The target is the transcriptional regulatory protein AfsQ1 from Pseudobythopirellula maris, possibly just one domain of it. The site combines a helical face bearing both hydrophobic and polar side chains with neighbouring loops rich in aspartate.

Target sequence: MTTKLASSNELVFVDDDEMEVMLIRQYLERSQIENKLLAFGSGEELLEHLSAITDAADGHPSLLLIDVRMPSMDGFEVTEAVRRLPNYDELPPIIMFSNSDNPADIARSKEVGADEYVIKPTDGPAYIEFLNSLVPEG

The starting design, a 63-residue minibinder: NPIRPGETEEEHRRRIRSLMSLYIRILREDGLSSEEIIYYARDFPRPYFEALLELLEEERRRQ

A model of the two together, with the target as the first chain:
Amino acid sequence: MTTKLASSNELVFVDDDEMEVMLIRQYLERSQIENKLLAFGSGEELLEHLSAITDAADGHPSLLLIDVRMPSMDGFEVTEAVRRLPNYDELPPIIMFSNSDNPADIARSKEVGADEYVIKPTDGPAYIEFLNSLVPEG
Amino acid sequence: NPIRPGETEEEHRRRIRSLMSLYIRILREDGLSSEEIIYYARDFPRPYFEALLELLEEERRRQ
């Protein structure tokens, strides 16, 4: 895992399933991550939030975890839109965080400007290991 | 009905079960019994609660 939290700012999670949000909060508490979590149920809500940040250099989230399959805007559309915002072409880091192992989805993630594609872990140790891997090495 | 665009019923069921399995592990690590887990999860949306019950029953059968 080469993609890392870029700052002490909030870690952002975008997923329309509230049970996914509840779960990641639980695993974050058990991880080495100290960043606060900010969750959005849609890409539209995320984009509204990012557009309101007036100093992108200091206000960028530390990292975006974006689910792929969502109604209205899917994760690819969300990622593409984020990368087109002023000052968002390279930061924050974006990880597509998905249940899908479809090779076409993995390939498309790179095309839209995601930094990595991660298949959601299916066991607790793997979930914690993934979260801890985001912590920058000192 | 499938919750997400392009998701089959089989994929949907697998996703829900994976999610509940992870949740059960956390609650077990916190020391909750099966009965306590069921009580805690009683207000989860129905498909999630039903998947949780299935997983707990499968666990019991293996013991």

Every structure and outcome here is computed, and none is measured. Each step edits the binder, beginning from the best design so far, called the parent.

## Step 1: Position 26

Binder Ile26, in the first helix, rests against target Gln26, Tyr27 and Arg30. What does Ile26Leu do?

Result: Computed binding stays about level, and the parent is kept. Leucine touches the same residues, suggesting that either branching pattern fits.

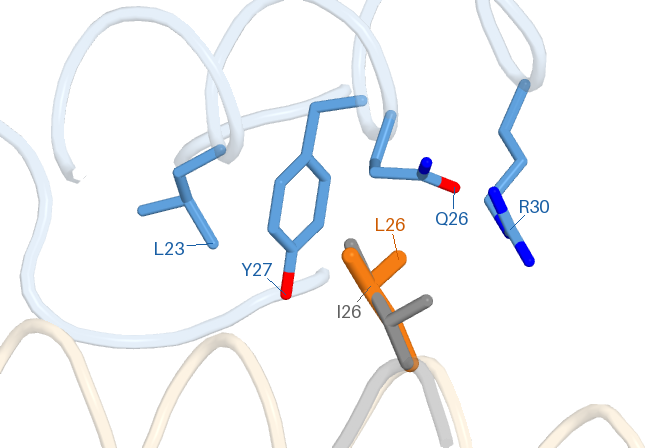
Ile26Leu beside target Gln26, Tyr27 and Arg30, with the old side chain gray, the new one orange and target residues blue. The close-ups each come from a single predicted structure, whose polar contacts are dashed; the text follows the consensus of the predictions, so the two can differ.

## Step 2: Two helices

In the first helix, Leu19 contacts target Met19, Glu20 and Leu23, Tyr23 meets target Leu23, and Arg25 grazes target Tyr27. Third-helix Tyr48 hydrogen-bonds to target Asp17 and touches Met19. How does Leu19Arg + Tyr23Phe + Arg25Lys + Tyr48Trp fare?

Result: The variant is predicted to bind far worse. Arg19 gains a salt bridge to target Glu20, but Trp48 lacks the hydrogen bond to Asp17. That loss, or a charge beside hydrophobic surface, may outweigh the gain.

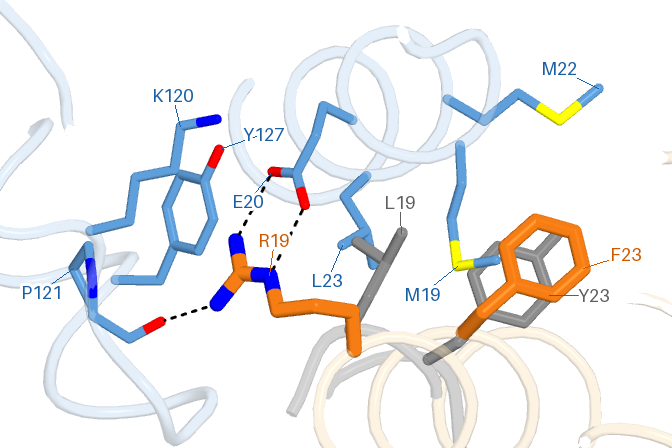
Leu19Arg and Tyr23Phe near target Met19, Glu20, Met22 and Leu23.

## Step 3: Positions 7, 18 and 19

Loop residue Glu7 brushes target Arg69, helical Ser18 brushes target Thr122, and Leu19 lies on the target's helical face. What follows from Glu7Ile + Ser18Gly + Leu19Gln?

Result: Computed binding drops sharply, and the binder cannot be placed reliably. Glycine may loosen the helix, and glutamine offers less hydrophobic surface than leucine.

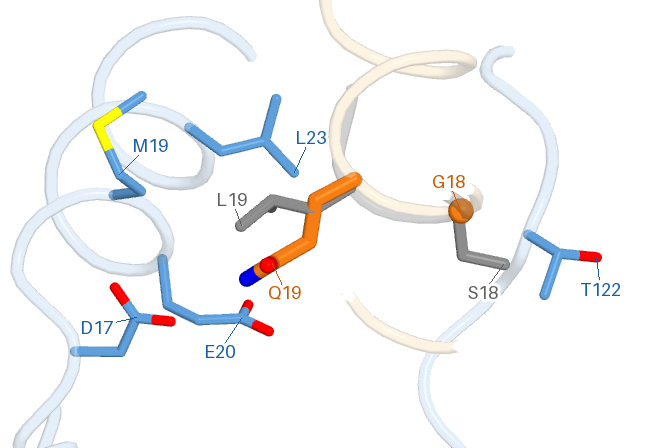
Leu19Gln and Ser18Gly, laid onto the parent's pose, near target Met19, Glu20, Leu23 and Thr122.

## Step 4: Loop and first helix

Gly6 skims target Arg69, with which Glu11 forms a salt bridge. Leu22 nestles among target Leu23, Tyr27, Thr122, Asp123 and Tyr127, with Ile26 nearby. What about Gly6Glu + Glu11Gln + Leu22Phe + Ile26Asp?

Result: Predicted binding is much worse, with no dependable placement. Neutralizing Glu11, crowding position 22 or putting a charge against target Tyr27 could each contribute.

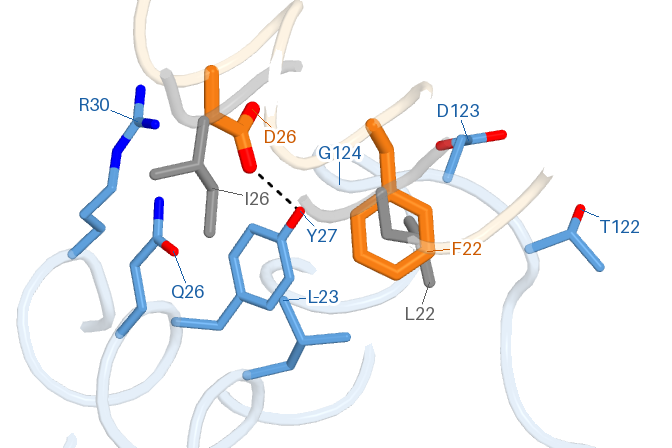
Leu22Phe and Ile26Asp near target Leu23, Tyr27, Arg30 and Thr122.

## Step 5: Positions 6, 7 and 25

Gly6 and Glu7 only graze target Arg69, as Arg25 does target Tyr27. Does Gly6Ile + Glu7Asp + Arg25Ser matter?

Result: Computed binding hardly moves, so the parent stays. The new loop residues make no lasting contact and Ser25 only skims target Tyr27 and Gly124, suggesting the originals contribute little.

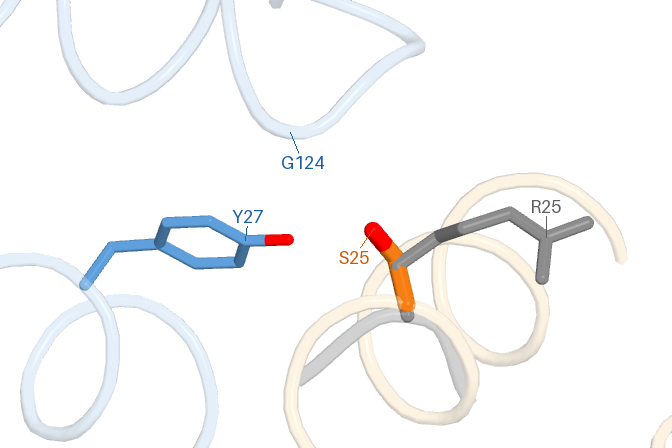
Arg25Ser near target Tyr27 and Gly124.

## Step 6: Positions 5, 7, 22 and 23

Loop residue Pro5 lies against target Met70 and Pro71, Glu7 is peripheral, and Leu22 and Tyr23 both touch target Leu23. How does Pro5Ala + Glu7Asp + Leu22Phe + Tyr23Leu compare?

Result: It is predicted to bind much worse, and the binder shifts. Ala5 loses contact, Phe22 moves toward target Gly124, Pro125 and Ile128, and Glu11 loses its salt bridge. The ring may be too bulky for leucine's niche, though it is not tested alone.

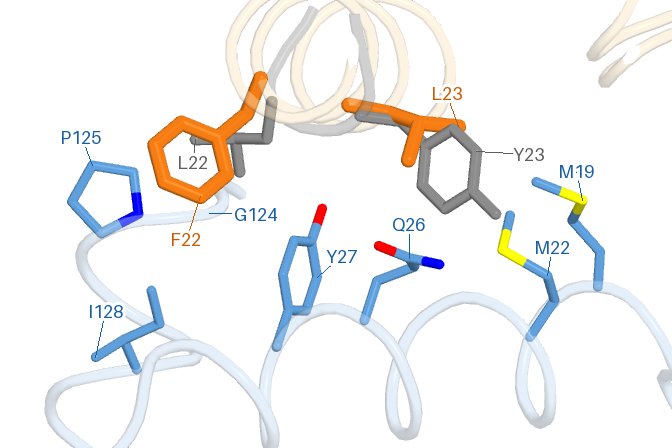
Leu22Phe and Tyr23Leu, with the parent laid onto the new pose, near target Gln26, Tyr27, Pro125 and Ile128.

## Step 7: Position 48

Tyr48 gives target Asp17 a hydrogen bond and leans on target Met19. What happens with Tyr48Ala?

Result: Computed binding goes down steeply, and the binder's position becomes uncertain. This lone edit shows that the prediction depends on the tyrosine, probably because it serves a polar and a hydrophobic neighbour at once.

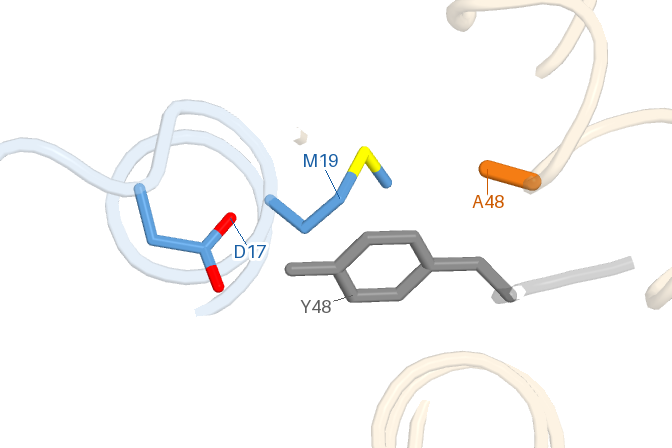
Tyr48Ala beside target Asp17 and Met19.

## Step 8: Positions 4, 23 and 44

Loop residue Arg4 forms salt bridges with target Asp15, Asp16 and Asp67. Tyr23 touches target Leu23, and Phe44, in a later loop, touches target Met19. What does Arg4Tyr + Tyr23Thr + Phe44Trp bring?

Result: Computed binding goes down. Tyr4 hydrogen-bonds to target Asp16 but cannot form salt bridges, and Thr23 makes only faint contact. Trp44 also reaches target Met22, which apparently does not compensate.

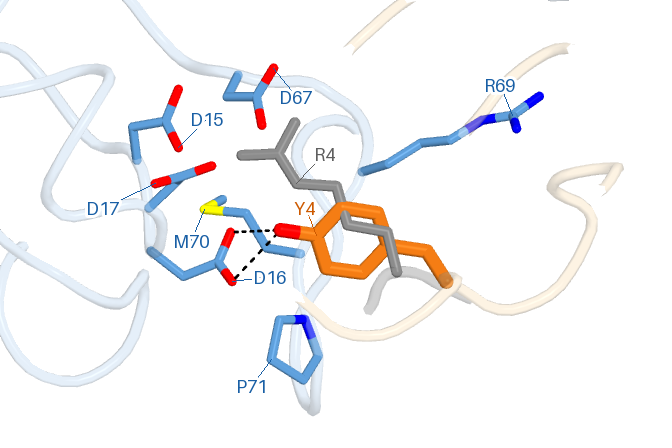
Arg4Tyr among target Asp15, Asp16, Asp67 and Arg69.

## Step 9: Position 25

Arg25 makes only glancing contact with target Tyr27. What does reversing its charge with Arg25Glu do?

Result: Computed binding goes up, and this design becomes the parent. Glu25 hydrogen-bonds to the backbone of target Gly124, near the start of a helix, where exposed amide groups suit a carboxylate. Serine made no such bond in step 5, so the bond probably matters more than removing the positive charge.

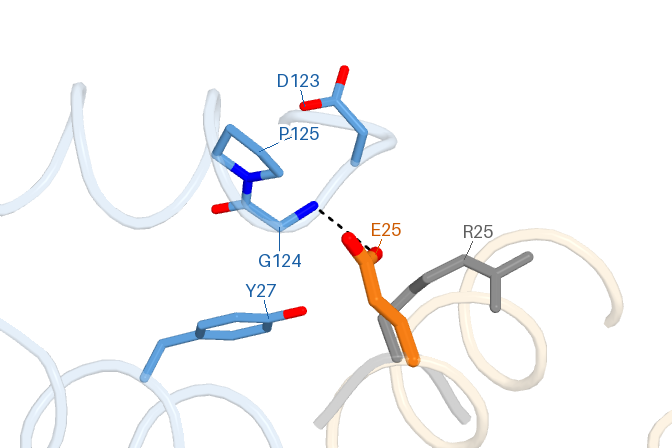
Arg25Glu near target Tyr27, Asp123, Gly124 and Pro125.

## Step 10: Positions 7, 20, 23 and 30

Glu7 skims target Arg69 and Met20 skims target Met19. Tyr23 now touches target Met19 and Leu23 and hydrogen-bonds to their backbone, while Asp30 pairs with target Arg30. How does Glu7Leu + Met20Gln + Tyr23Phe + Asp30Glu do?

Result: The variant is predicted to bind far worse and has no reliable pose. Losing the Tyr23 hydroxyl is one possible cause, inseparable here from the other edits.

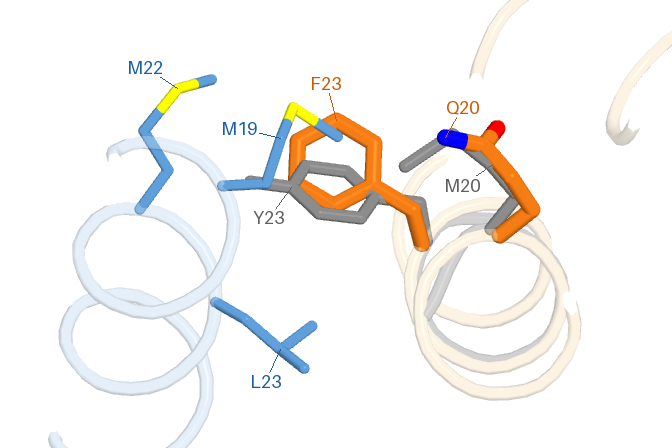
Tyr23Phe and Met20Gln near target Met19, Met22 and Leu23.

## Step 11: Positions 4, 18 and 26

Arg4 engages the target's aspartate cluster but sits near its like-charged Lys120. Ser18 brushes target Thr122, and Ile26 touches target Gln26 and Tyr27. What comes of Arg4Lys + Ser18Thr + Ile26Leu?

Result: The design is predicted to bind better, and all three edits carry forward. Lys4 keeps the salt bridges without the close approach to Lys120, Thr18 settles against Thr122, and Leu26 also reaches target Arg30. Ile26Leu alone was neutral earlier, so the other edits are likelier sources of the gain.

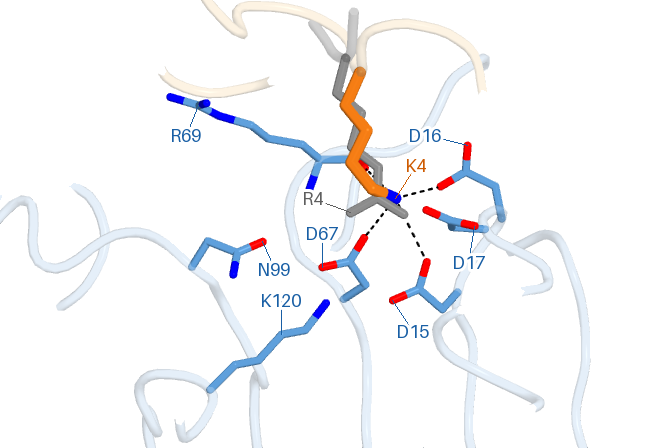
Arg4Lys among target Asp15, Asp16, Asp67 and Lys120.

## Step 12: Positions 5, 20 and 23

Pro5 rests on target Met70 and Pro71, Met20 grazes target Met19, and Tyr23 contacts target Met22 and Leu23. What is the effect of Pro5Arg + Met20Pro + Tyr23Lys?

Result: Computed binding falls a long way. Arg5 gains salt bridges to target Asp74 and Glu77, and Lys23 hydrogen-bonds to target Gln26, so these contacts do not explain the fall. Proline at position 20 may distort the helix.

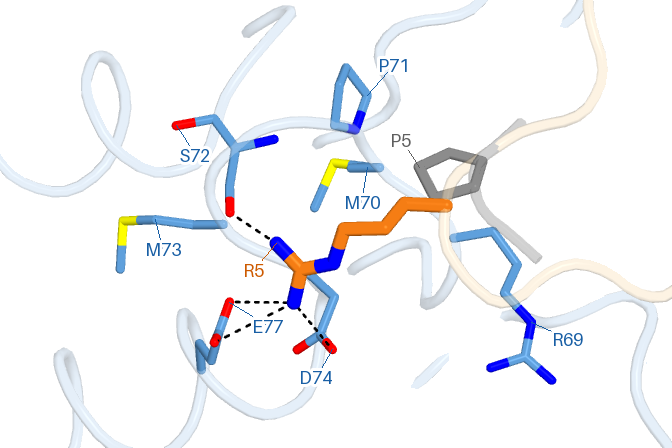
Pro5Arg near target Met70, Pro71, Asp74 and Glu77.

## Step 13: Positions 7, 19 and 23

Glu7 remains at the fringe of target Arg69, Leu19 touches target Glu20 and Leu23, and Tyr23 lies on the same face. How does Glu7Phe + Leu19Phe + Tyr23Ile turn out?

Result: Predicted binding is far worse. The binder shifts, Ile23 loses contact, and Lys4 loses its salt bridges. Reshaping the helix face may pull the loop away from the target's aspartates.

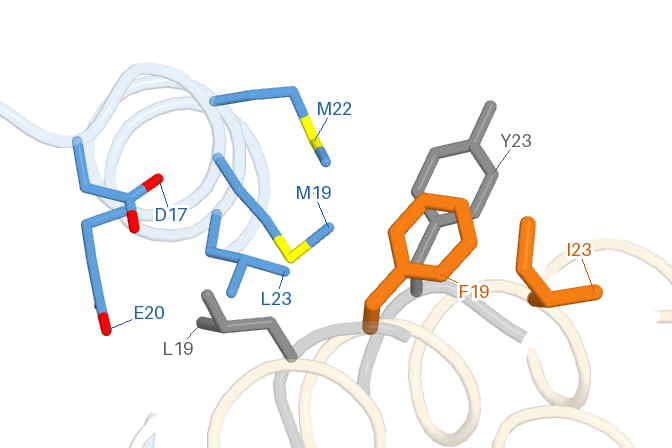
Leu19Phe and Tyr23Ile near target Met19, Glu20, Met22 and Leu23.

## Step 14: Position 27

Leu27, in the first helix, has no lasting contact with the target. What does Leu27Lys change?

Result: Computed binding is essentially unchanged, and the edit is not kept. Lys27 hydrogen-bonds to target Gln26, but such a bond at the rim may merely replace one with water.

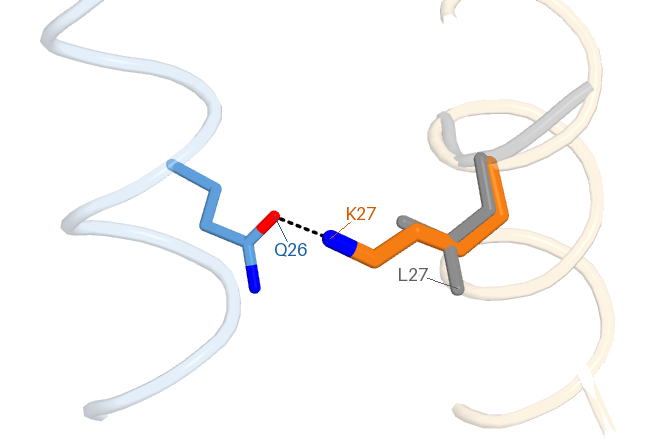
Leu27Lys beside target Gln26.

## Step 15: Positions 1, 22 and 33

Loop residues Asn1 and Ser33 have no steady target partners, while Leu22 fills its niche by target Tyr27 and Tyr127. What about Asn1Ser + Leu22Met + Ser33Thr?

Result: The variant is predicted to bind about as well, and the parent remains. Met22 keeps most of leucine's contacts, though not Tyr127, suggesting that a flexible side chain of similar size fits.

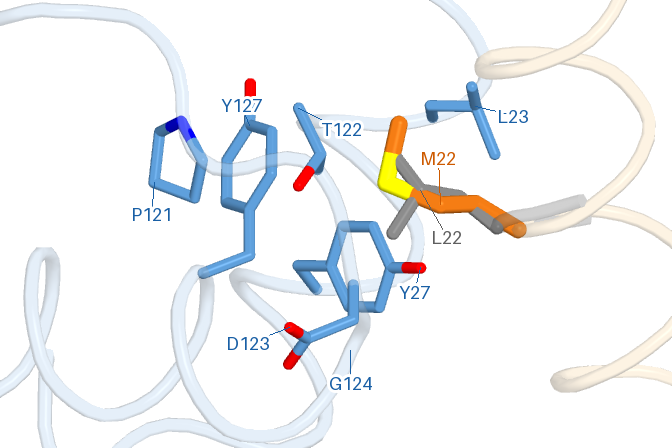
Leu22Met among target Leu23, Tyr27, Thr122 and Tyr127.

## Step 16: Positions 2, 10, 26 and 49

Leu26 lies against target Gln26, Tyr27 and Arg30, while Pro2, Glu10 and Phe49 have no steady target contacts. How does Pro2Ser + Glu10Ala + Leu26Phe + Phe49Arg fare?

Result: Computed binding goes up, and all four edits are kept. Phe26 retains leucine's partners, and its backbone hydrogen-bonds to target Tyr27 and Arg30. As the only edited residue touching the target it is the likeliest contributor, although the others could act indirectly.

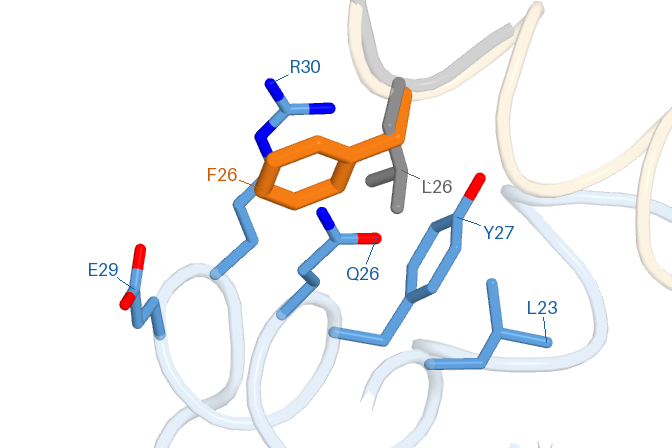
Leu26Phe beside target Gln26, Tyr27 and Arg30.

## What the target wants

The best design combines steps 9, 11 and 16 and is predicted to bind far better than the start.

Final sequence: NSIKPGETEAEHRRRIRTLMSLYIEFLREDGLSSEEIIYYARDFPRPYREALLELLEEERRRQ

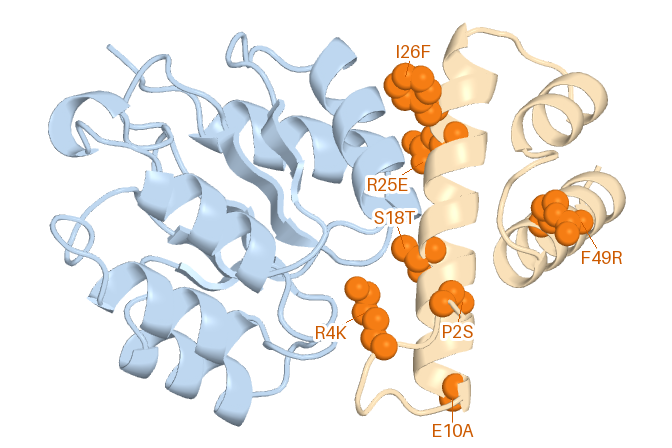
The final complex, with the target pale blue, the binder pale orange and side chains that differ from the start as orange spheres.

The predictions favor a positive charge at binder position 4, here lysine, facing target Asp15, Asp16 and Asp67, with Pro5 against target Met70 and Pro71. Glu11, Arg15 and Asp30 complement target Arg69, Asp17 and Arg30, respectively.

Along the first helix, they favor leucine or methionine at 22 and a hydrophobic residue at 26, with phenylalanine in the best design. Thr18 meets target Thr122, and Phe44 covers target Met19 and Met22. The clearest evidence, from single edits, supports Glu25 for the backbone of target Gly124 and Tyr48 for target Asp17 and Met19.

Avoid truncating Tyr48. More tentatively, since these edits came in groups, avoid replacing Leu19 or Tyr23, removing the charge at 4, placing a ring at 22, or putting glycine or proline within the first helix. New polar contacts do not by themselves ensure better predicted binding.